# Designing a minibinder against bacterial guanylate kinase

The binder covers a surface of bacterial guanylate kinase that runs from a patch of exposed hydrophobic side chains, past a glycine-rich loop, to a helical region rich in arginine. Every structure and binding effect described here is computed, and none is measured.

Target sequence: MPDRPDKGTGPERRVTSSGPLGMVVVISGPSGVGKSTICRRLLGRIPDAFLSVSCTTRTPGPGEVDGKDYWFIDRQQFEDGIRSGRFLEYAEVFGNLYGTPREPIQKAIQQGKVVVLEIDVQGGSQVKKVFPEAVLIFIMPPKEQALEDRLFGRAREDKATMERRLQQARKEIDAARRLYDHFVVNDELDKAVDEIVTIIEDRRRAVRSGLVEKSDDRGTQE

Starting binder, a helical protein of 91 residues: MEFLNKIFRKLGLDSIDDITDEKAEDVVDGVMENPDYSGLPREDVAEAFTKTLKATKAIGEDLDEDDKFQHNREFIMDVAAAFEERKEERQ

The predicted pose of the binder on its target:
Amino acid sequence: MPDRPDKGTGPERRVTSSGPLGMVVVISGPSGVGKSTICRRLLGRIPDAFLSVSCTTRTPGPGEVDGKDYWFIDRQQFEDGIRSGRFLEYAEVFGNLYGTPREPIQKAIQQGKVVVLEIDVQGGSQVKKVFPEAVLIFIMPPKEQALEDRLFGRAREDKATMERRLQQARKEIDAARRLYDHFVVNDELDKAVDEIVTIIEDRRRAVRSGLVEKSDDRGTQE
Amino acid sequence: MEFLNKIFRKLGLDSIDDITDEKAEDVVDGVMENPDYSGLPREDVAEAFTKTLKATKAIGEDLDEDDKFQHNREFIMDVAAAFEERKEERQ
Repeated sequence: MPDRPDKGTGPERRVTSSGPLGMVVVISGPSGVGKSTICRRLLGRIPDAFLSVSCTTRTPGPGEVDGKDYWFIDRQQFEDGIRSGRFLEYAEVFGNLYGTPREPIQKAIQQGKVVVLEIDVQGGSQVKKVFPEAVLIFIMPPKEQALEDRLFGRAREDKATMERRLQQARKEIDAARRLYDHFVVNDELDKAVDEIVTIIEDRRRAVRSGLVEKSDDRGTQE
Repeated sequence: MEFLNKIFRKLGLDSIDDITDEKAEDVVDGVMENPDYSGLPREDVAEAFTKTLKATKAIGEDLDEDDKFQHNREFIMDVAAAFEERKEERQ
């Protein structure tokens, strides 16, 4: 299990890796598209994959396990983390803070792992600013109707709420079209997972080839 | 939306599922303390909140458990929008 992110005061000095660095993969998509199922399948298909565990100030719900579902920390600890830059992205929902801890991700990258982040498009934008090489993948439903059917099967009585939710989903898709690197339709789960694995493996190969093959007057990153 | 998060935190509400009928009345009371909404009839605020809560709970019954974060965030946005619509109707 990764180290508890609230133990230290800031990022520890890391051992410089002699091998190729890992990578960050962000998985986003509208509610009901199957993001979590895809992420779980990716962890089973990519032996060195690492799923980031978020921090939250919320108390654990029934059956939730500290360090597995979330790192449950108090608000003071979280706010100290914000001030000291320990989160890649964070948000407040129902008065509780949720955030992606930076250190475990940096450590996993240095160990050559594929770090998988399941977050929304706004969180993906924040991650891209910190890790410009991050691969942003947006999961699409096969048809807009499938999304509508999933979201509104039982919300027939309040058209205003239904329309707001559809508009939110459309805005997220539009934002992803401007920001995200890849779009994968989840029509058949195994095919969607295969496509994402291919994207990840192609990116790893391209990074390793570019680092080895480049000749420059300064360094090896080219 | 910060004011709603503050109300929810004060009342110990962590998700849509924590909002009982009694807690819903407490949320409405908190909204009425906000100068932006204190000029609305309490029943208008209560109706806006209750209708949004009912519709949102119905949507939540069909969503994957892993979508709960996004669902809760969208509820807060829906509620805020419903209150603003009531303000505009009185203009």

Substitutions always refer to the binder. Each variant is built on the current lead and compared with it, beginning with the starting design.

## 1. N5K and D62I

N5K with D62I ranks far lower. In the lead, binder Asn5 hydrogen-bonds to the backbone of target Phe94 and Gly95, and binder Asp62 forms a salt bridge with target Arg154. The variant cannot be placed reliably, and losing either interaction could be responsible.

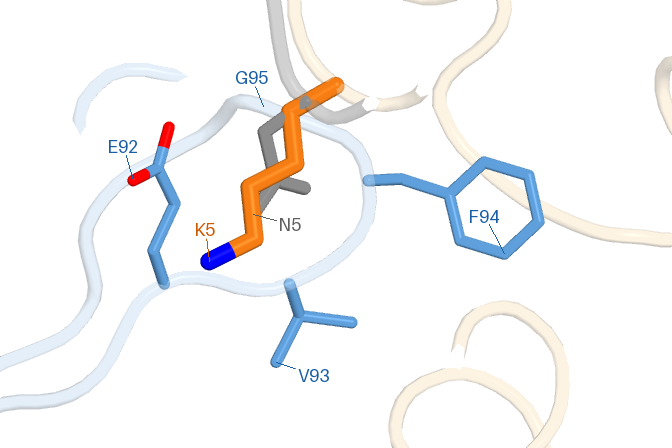
N5K beside target Glu92, Phe94 and Gly95, with the old side chain gray, the new one orange and target residues blue. Dashes in these pictures mark polar contacts in a single prediction; the text follows the consensus of the predictions, so the two can differ.

## 2. D62Q and F75E

With D62Q and F75E, predicted binding is greatly reduced, and no dependable complex emerges. Glutamine removes the charge facing target Arg154. Glutamate replaces a ring resting on target Phe94, probably a costly place for a charge.

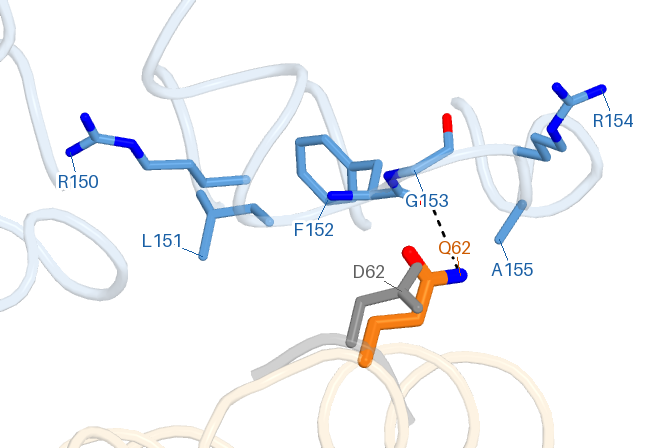
D62Q beside the target stretch from Arg150 to Ala155.

## 3. A58E and M77E

A58E and M77E are predicted to be harmless, and the lead stays. Binder Ala58 lies against target Arg154 and Ala155, whereas glutamate only grazes Ala155. Binder Glu77 turns a marginal contact with target Gln168 into a hydrogen bond, so loss and gain may cancel.

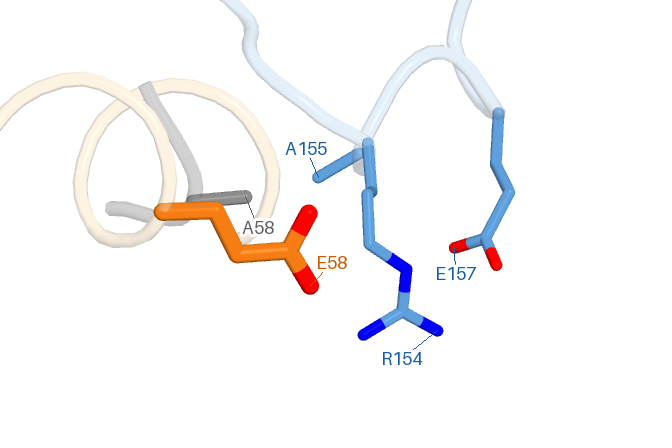
A58E near target Arg154, Ala155 and Glu157.

## 4. D62L and R73P

Together, D62L and R73P are predicted to be very harmful. They remove the charges that pair with target Arg154 and Asp120, and the binder's placement becomes uncertain. Proline, which cannot donate a backbone hydrogen bond, may also distort binder helix 4.

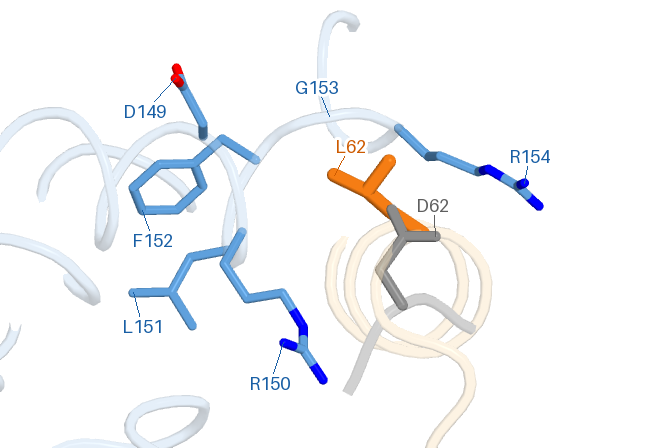
D62L near target Arg150 and Arg154, with the variant overlaid on the lead's pose.

## 5. T52Y and D78Q

The variant carrying T52Y and D78Q ranks lower. Binder Tyr52 reaches further than threonine, pressing on target Thr161 and hydrogen-bonding to Arg164. Binder Gln78 touches target Arg164 and Arg165 but lacks aspartate's salt bridge to the latter, a loss that may outweigh the added packing.

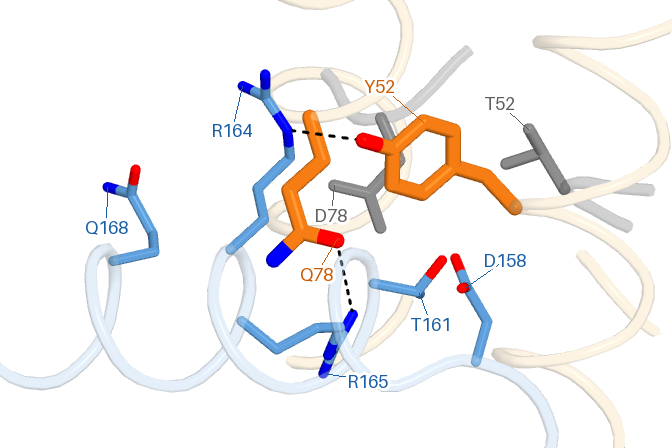
D78Q and T52Y around target Thr161, Arg164 and Arg165.

## 6. R9S and N72G

R9S plus N72G is predicted to impair binding. Serine gives up binder Arg9's salt bridge to target Glu92, and glycine loses most of binder Asn72's contact with target Phe94. Glycine's flexibility could also loosen helix 4.

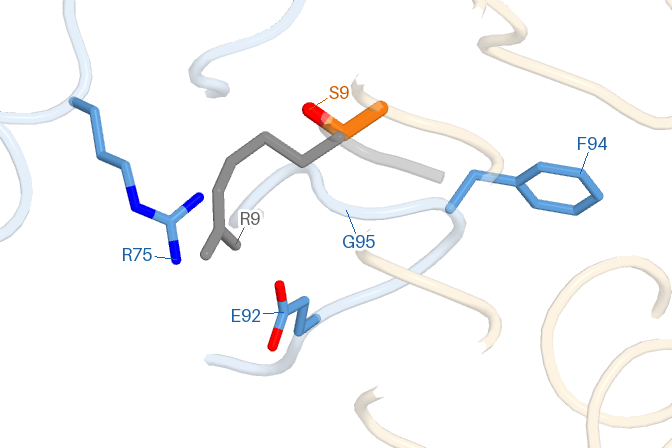
R9S near target Arg75, Glu92 and Gly95.

## 7. S15T and K51H

S15T and K51H leave predicted binding essentially unchanged and are not kept. Before and after, binder position 15 only brushes target Phe94, as position 51 does target Asp158, so little seems to be at stake.

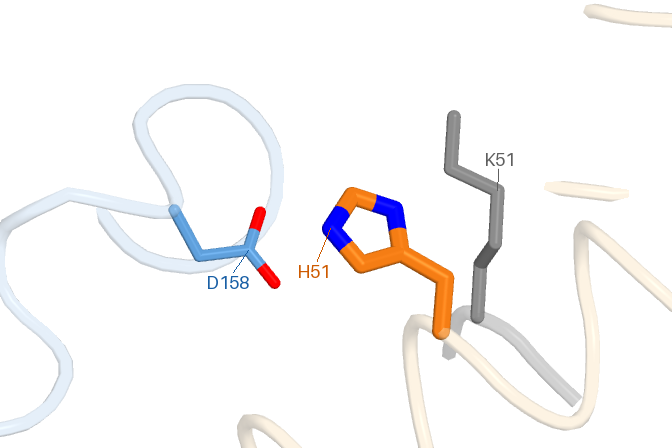
K51H beside target Asp158.

## 8. I16V and F69L

I16V with F69L ranks higher and becomes the current lead. Both side chains shrink but stay hydrophobic and keep their partners: target Phe94 for binder Val16, and target Val93 and Tyr98 for binder Leu69. Binder Gln70 gains a hydrogen bond to the backbone of target Gly29. The smaller residues may let the binder settle better, though their contributions cannot be separated.

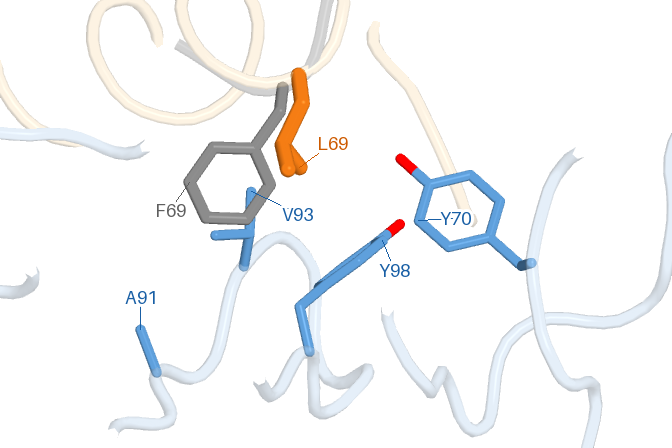
F69L among target Tyr70, Val93 and Tyr98.

## 9. D14H and A81P

D14H and A81P rank about level with the lead, which stays. Binder His14 retains the hydrogen bond to target Asn96 but loses contact with Arg58. Binder position 81 hardly reaches target Arg164 as either residue. Polar contacts gained and lost elsewhere may balance out.

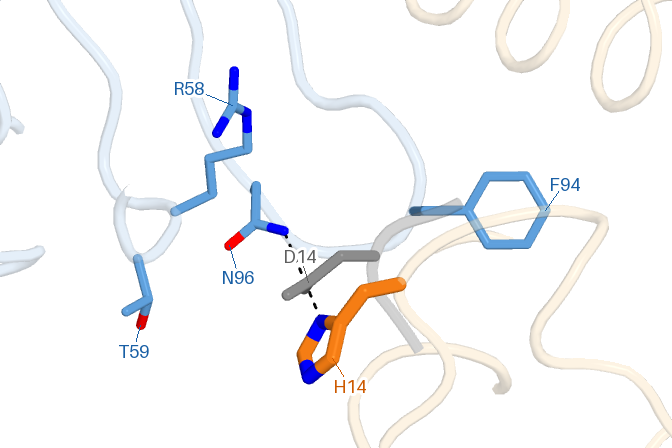
D14H near target Arg58 and Asn96.

## 10. D66E, L69A and Q70R

Combining D66E, L69A and Q70R reduces predicted binding. Binder Ala69 loses most of leucine's packing against target Val93 and Tyr98. Binder Glu66 gives up a salt bridge to target Arg40 and approaches the like-charged Glu118. Binder Arg70 pairs with target Glu172 but puts a positive charge near target Lys35, formerly a hydrogen-bond partner. Lost packing and repulsion are both plausible causes.

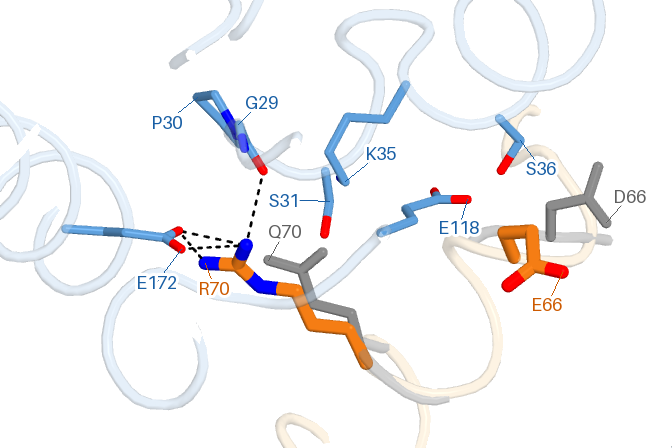
Q70R and D66E near target Lys35, Glu118 and Glu172.

## 11. R73A and A81Q

R73A and A81Q are predicted to be helpful together, and both enter the current lead. Binder Ala73 still touches target Val93, while arginine's salt bridge to target Asp120 is gone and appears dispensable. The longer binder Gln81 now rests against target Arg164. Either substitution could supply the gain.

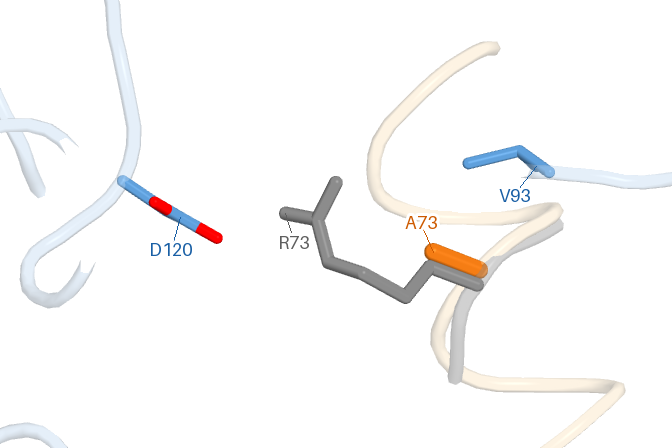
R73A beside target Val93 and Asp120.

## 12. H71N, N72Q and A73M

H71N, N72Q and A73M are jointly predicted to be harmful. Binder Asn71 gains a hydrogen bond to target Arg165, while positions 72 and 73 keep their contacts with target Phe94 and Val93. These local contacts do not explain the decline. Shifts elsewhere may contribute, including the loss of binder Glu61's salt bridge to target Arg154.

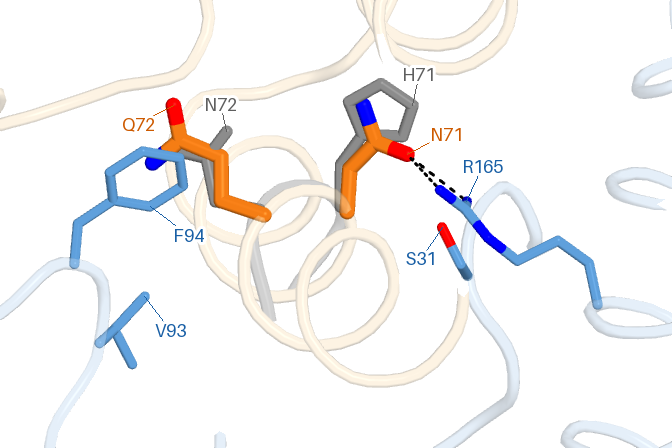
N72Q and H71N near target Ser31, Phe94 and Arg165.

## 13. Q70E and H71N

Predicted binding is about the same with Q70E and H71N, and neither is kept. Binder Glu70 converts a hydrogen bond with target Lys35 into a salt bridge but loses the one to Gly29. Binder Asn71 again bonds to target Arg165. Binder Asp66 loses its pairing with target Arg40, possibly offsetting the gains.

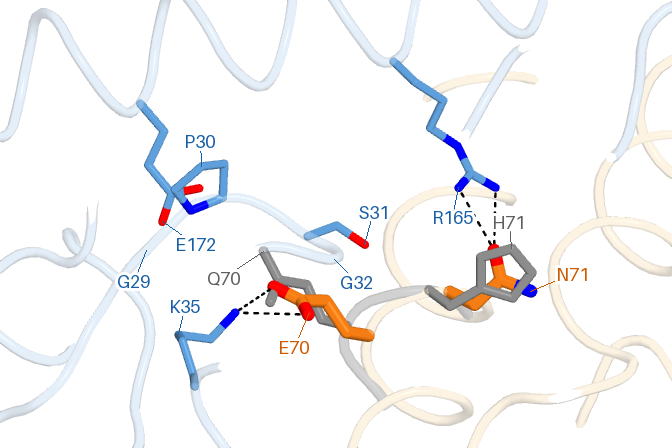
Q70E and H71N around target Gly29, Lys35 and Arg165.

## 14. R9H and E74T

R9H with E74T ranks lower. Binder His9 touches target Gly95 but lacks the salt bridge to Glu92. Binder Thr74 stays against target Arg165 without glutamate's salt bridge to it or hydrogen bond to target Ser31. Packing alone seems a poor replacement for these charge pairs.

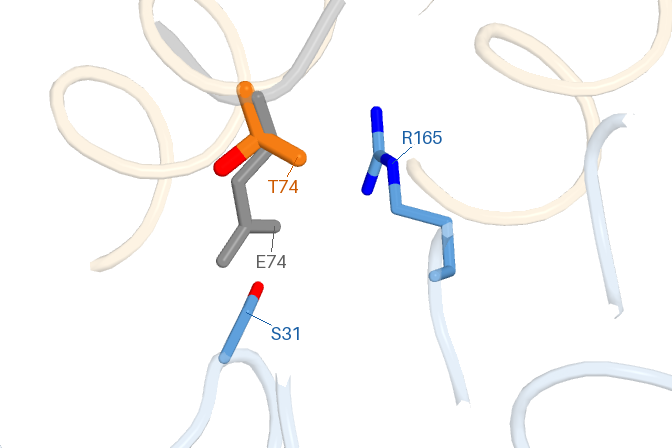
E74T beside target Ser31 and Arg165.

## 15. N5L, L13Q and D62E

N5L, L13Q and D62E are predicted to impair binding severely, leaving no trustworthy placement. Leucine's side chain cannot reproduce binder Asn5's hydrogen bonds to the target backbone. L13Q adds polarity near target Phe94, and D62E lengthens the acid facing target Arg154, so the cause is ambiguous.

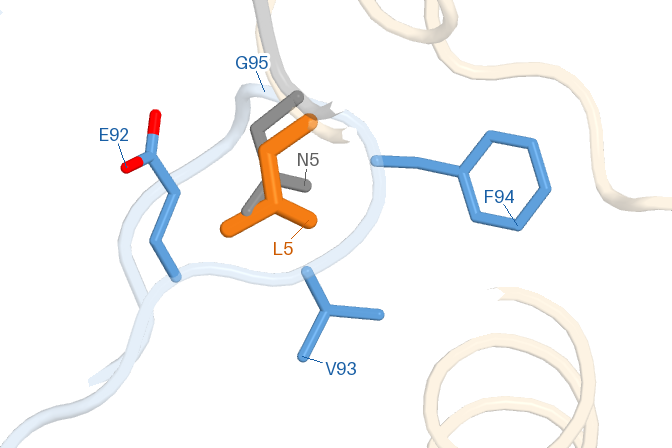
N5L near target Phe94 and Gly95, with the variant superimposed on the lead's pose.

## 16. N5V and E85A

Predicted binding is sharply reduced by N5V and E85A. Binder Val5 touches target Glu92 but loses the backbone hydrogen bonds to Phe94 and Gly95. Binder Ala85 loses the salt bridge to target Arg164. Every variant replacing Asn5 ranks far lower, which suggests its hydrogen bonds matter, although it never changes alone.

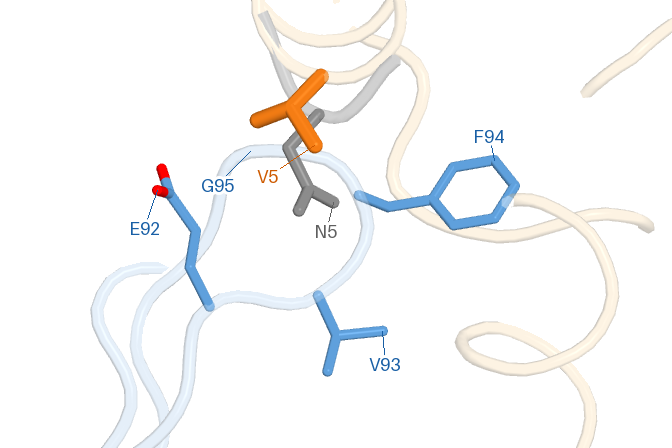
N5V beside target Glu92, Phe94 and Gly95.

## 17. D66G, M77E and D78N

D66G, M77E and D78N are predicted to improve binding and are carried forward. Binder Gly66 loses the salt bridge to target Arg40 and most contact with Ser36. Binder Glu77 adds a hydrogen bond to target Gln168. Binder Asn78 trades its salt bridge with target Arg165 for hydrogen bonds to Arg164 and the Thr161 backbone. The new bonds to this target helix may outweigh the lost charge pairs, but no single substitution can be credited.

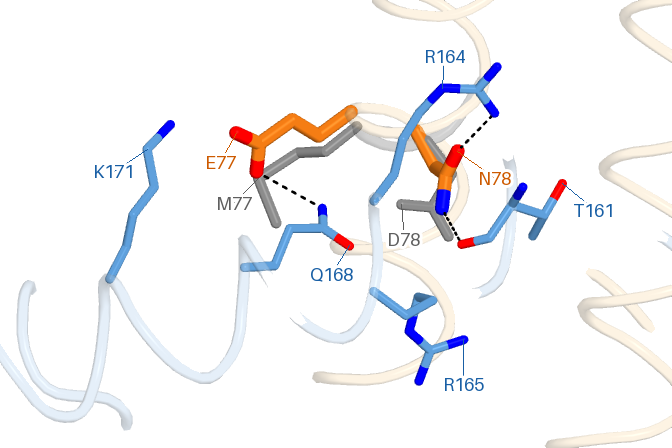
D78N and M77E along target Thr161, Arg164, Arg165 and Gln168.

## The final design

Variant 17 is the best overall and ranks far higher than the start. It carries I16V, D66G, F69L, R73A, M77E, D78N and A81Q.

Final sequence: MEFLNKIFRKLGLDSVDDITDEKAEDVVDGVMENPDYSGLPREDVAEAFTKTLKATKAIGEDLDEGDKLQHNAEFIENVAQAFEERKEERQ

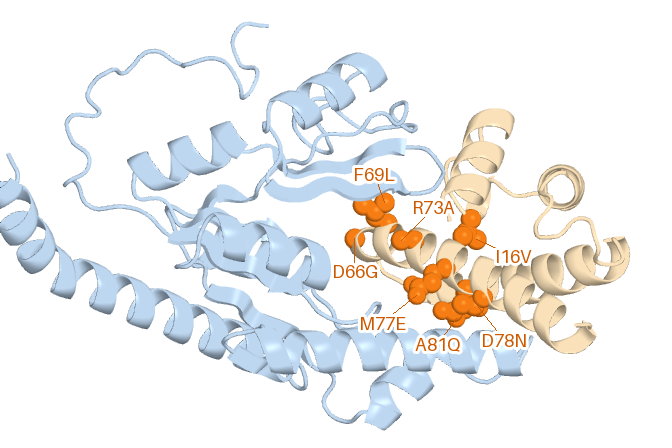
The final complex, with the target pale blue, the binder pale orange and side chains that differ from the start as orange spheres.

## What this target wants from a binder

The predictions favor hydrophobic cover for target Val93, Phe94 and Tyr98, supplied by binder Phe8, Val16, Ile19, Leu69, Phe75 and Ile76. Around that patch, they favor keeping binder Asn5 for the target's exposed backbone, Arg9 for target Glu92, and Asn72 against target Phe94.

The remaining surface appears to suit acidic and amide side chains. Binder Asp67 and Gln70 meet target Lys35, while binder Glu74, Glu77, Asn78, Gln81 and Glu85 engage target Arg164, Arg165 and Gln168. Small residues are tolerated at binder positions 66 and 73. Keeping binder Asp62 is prudent, since every variant replacing it ranks far lower, although each has another suspect substitution and the final design lacks its salt bridge.

Because substitutions always come in groups, the cautions are inferences. The predictions argue against replacing binder Asn5, placing charge against target Phe94, shrinking position 69 to alanine, putting glycine at 72 or proline at 73, and removing the charges at 9 and 74.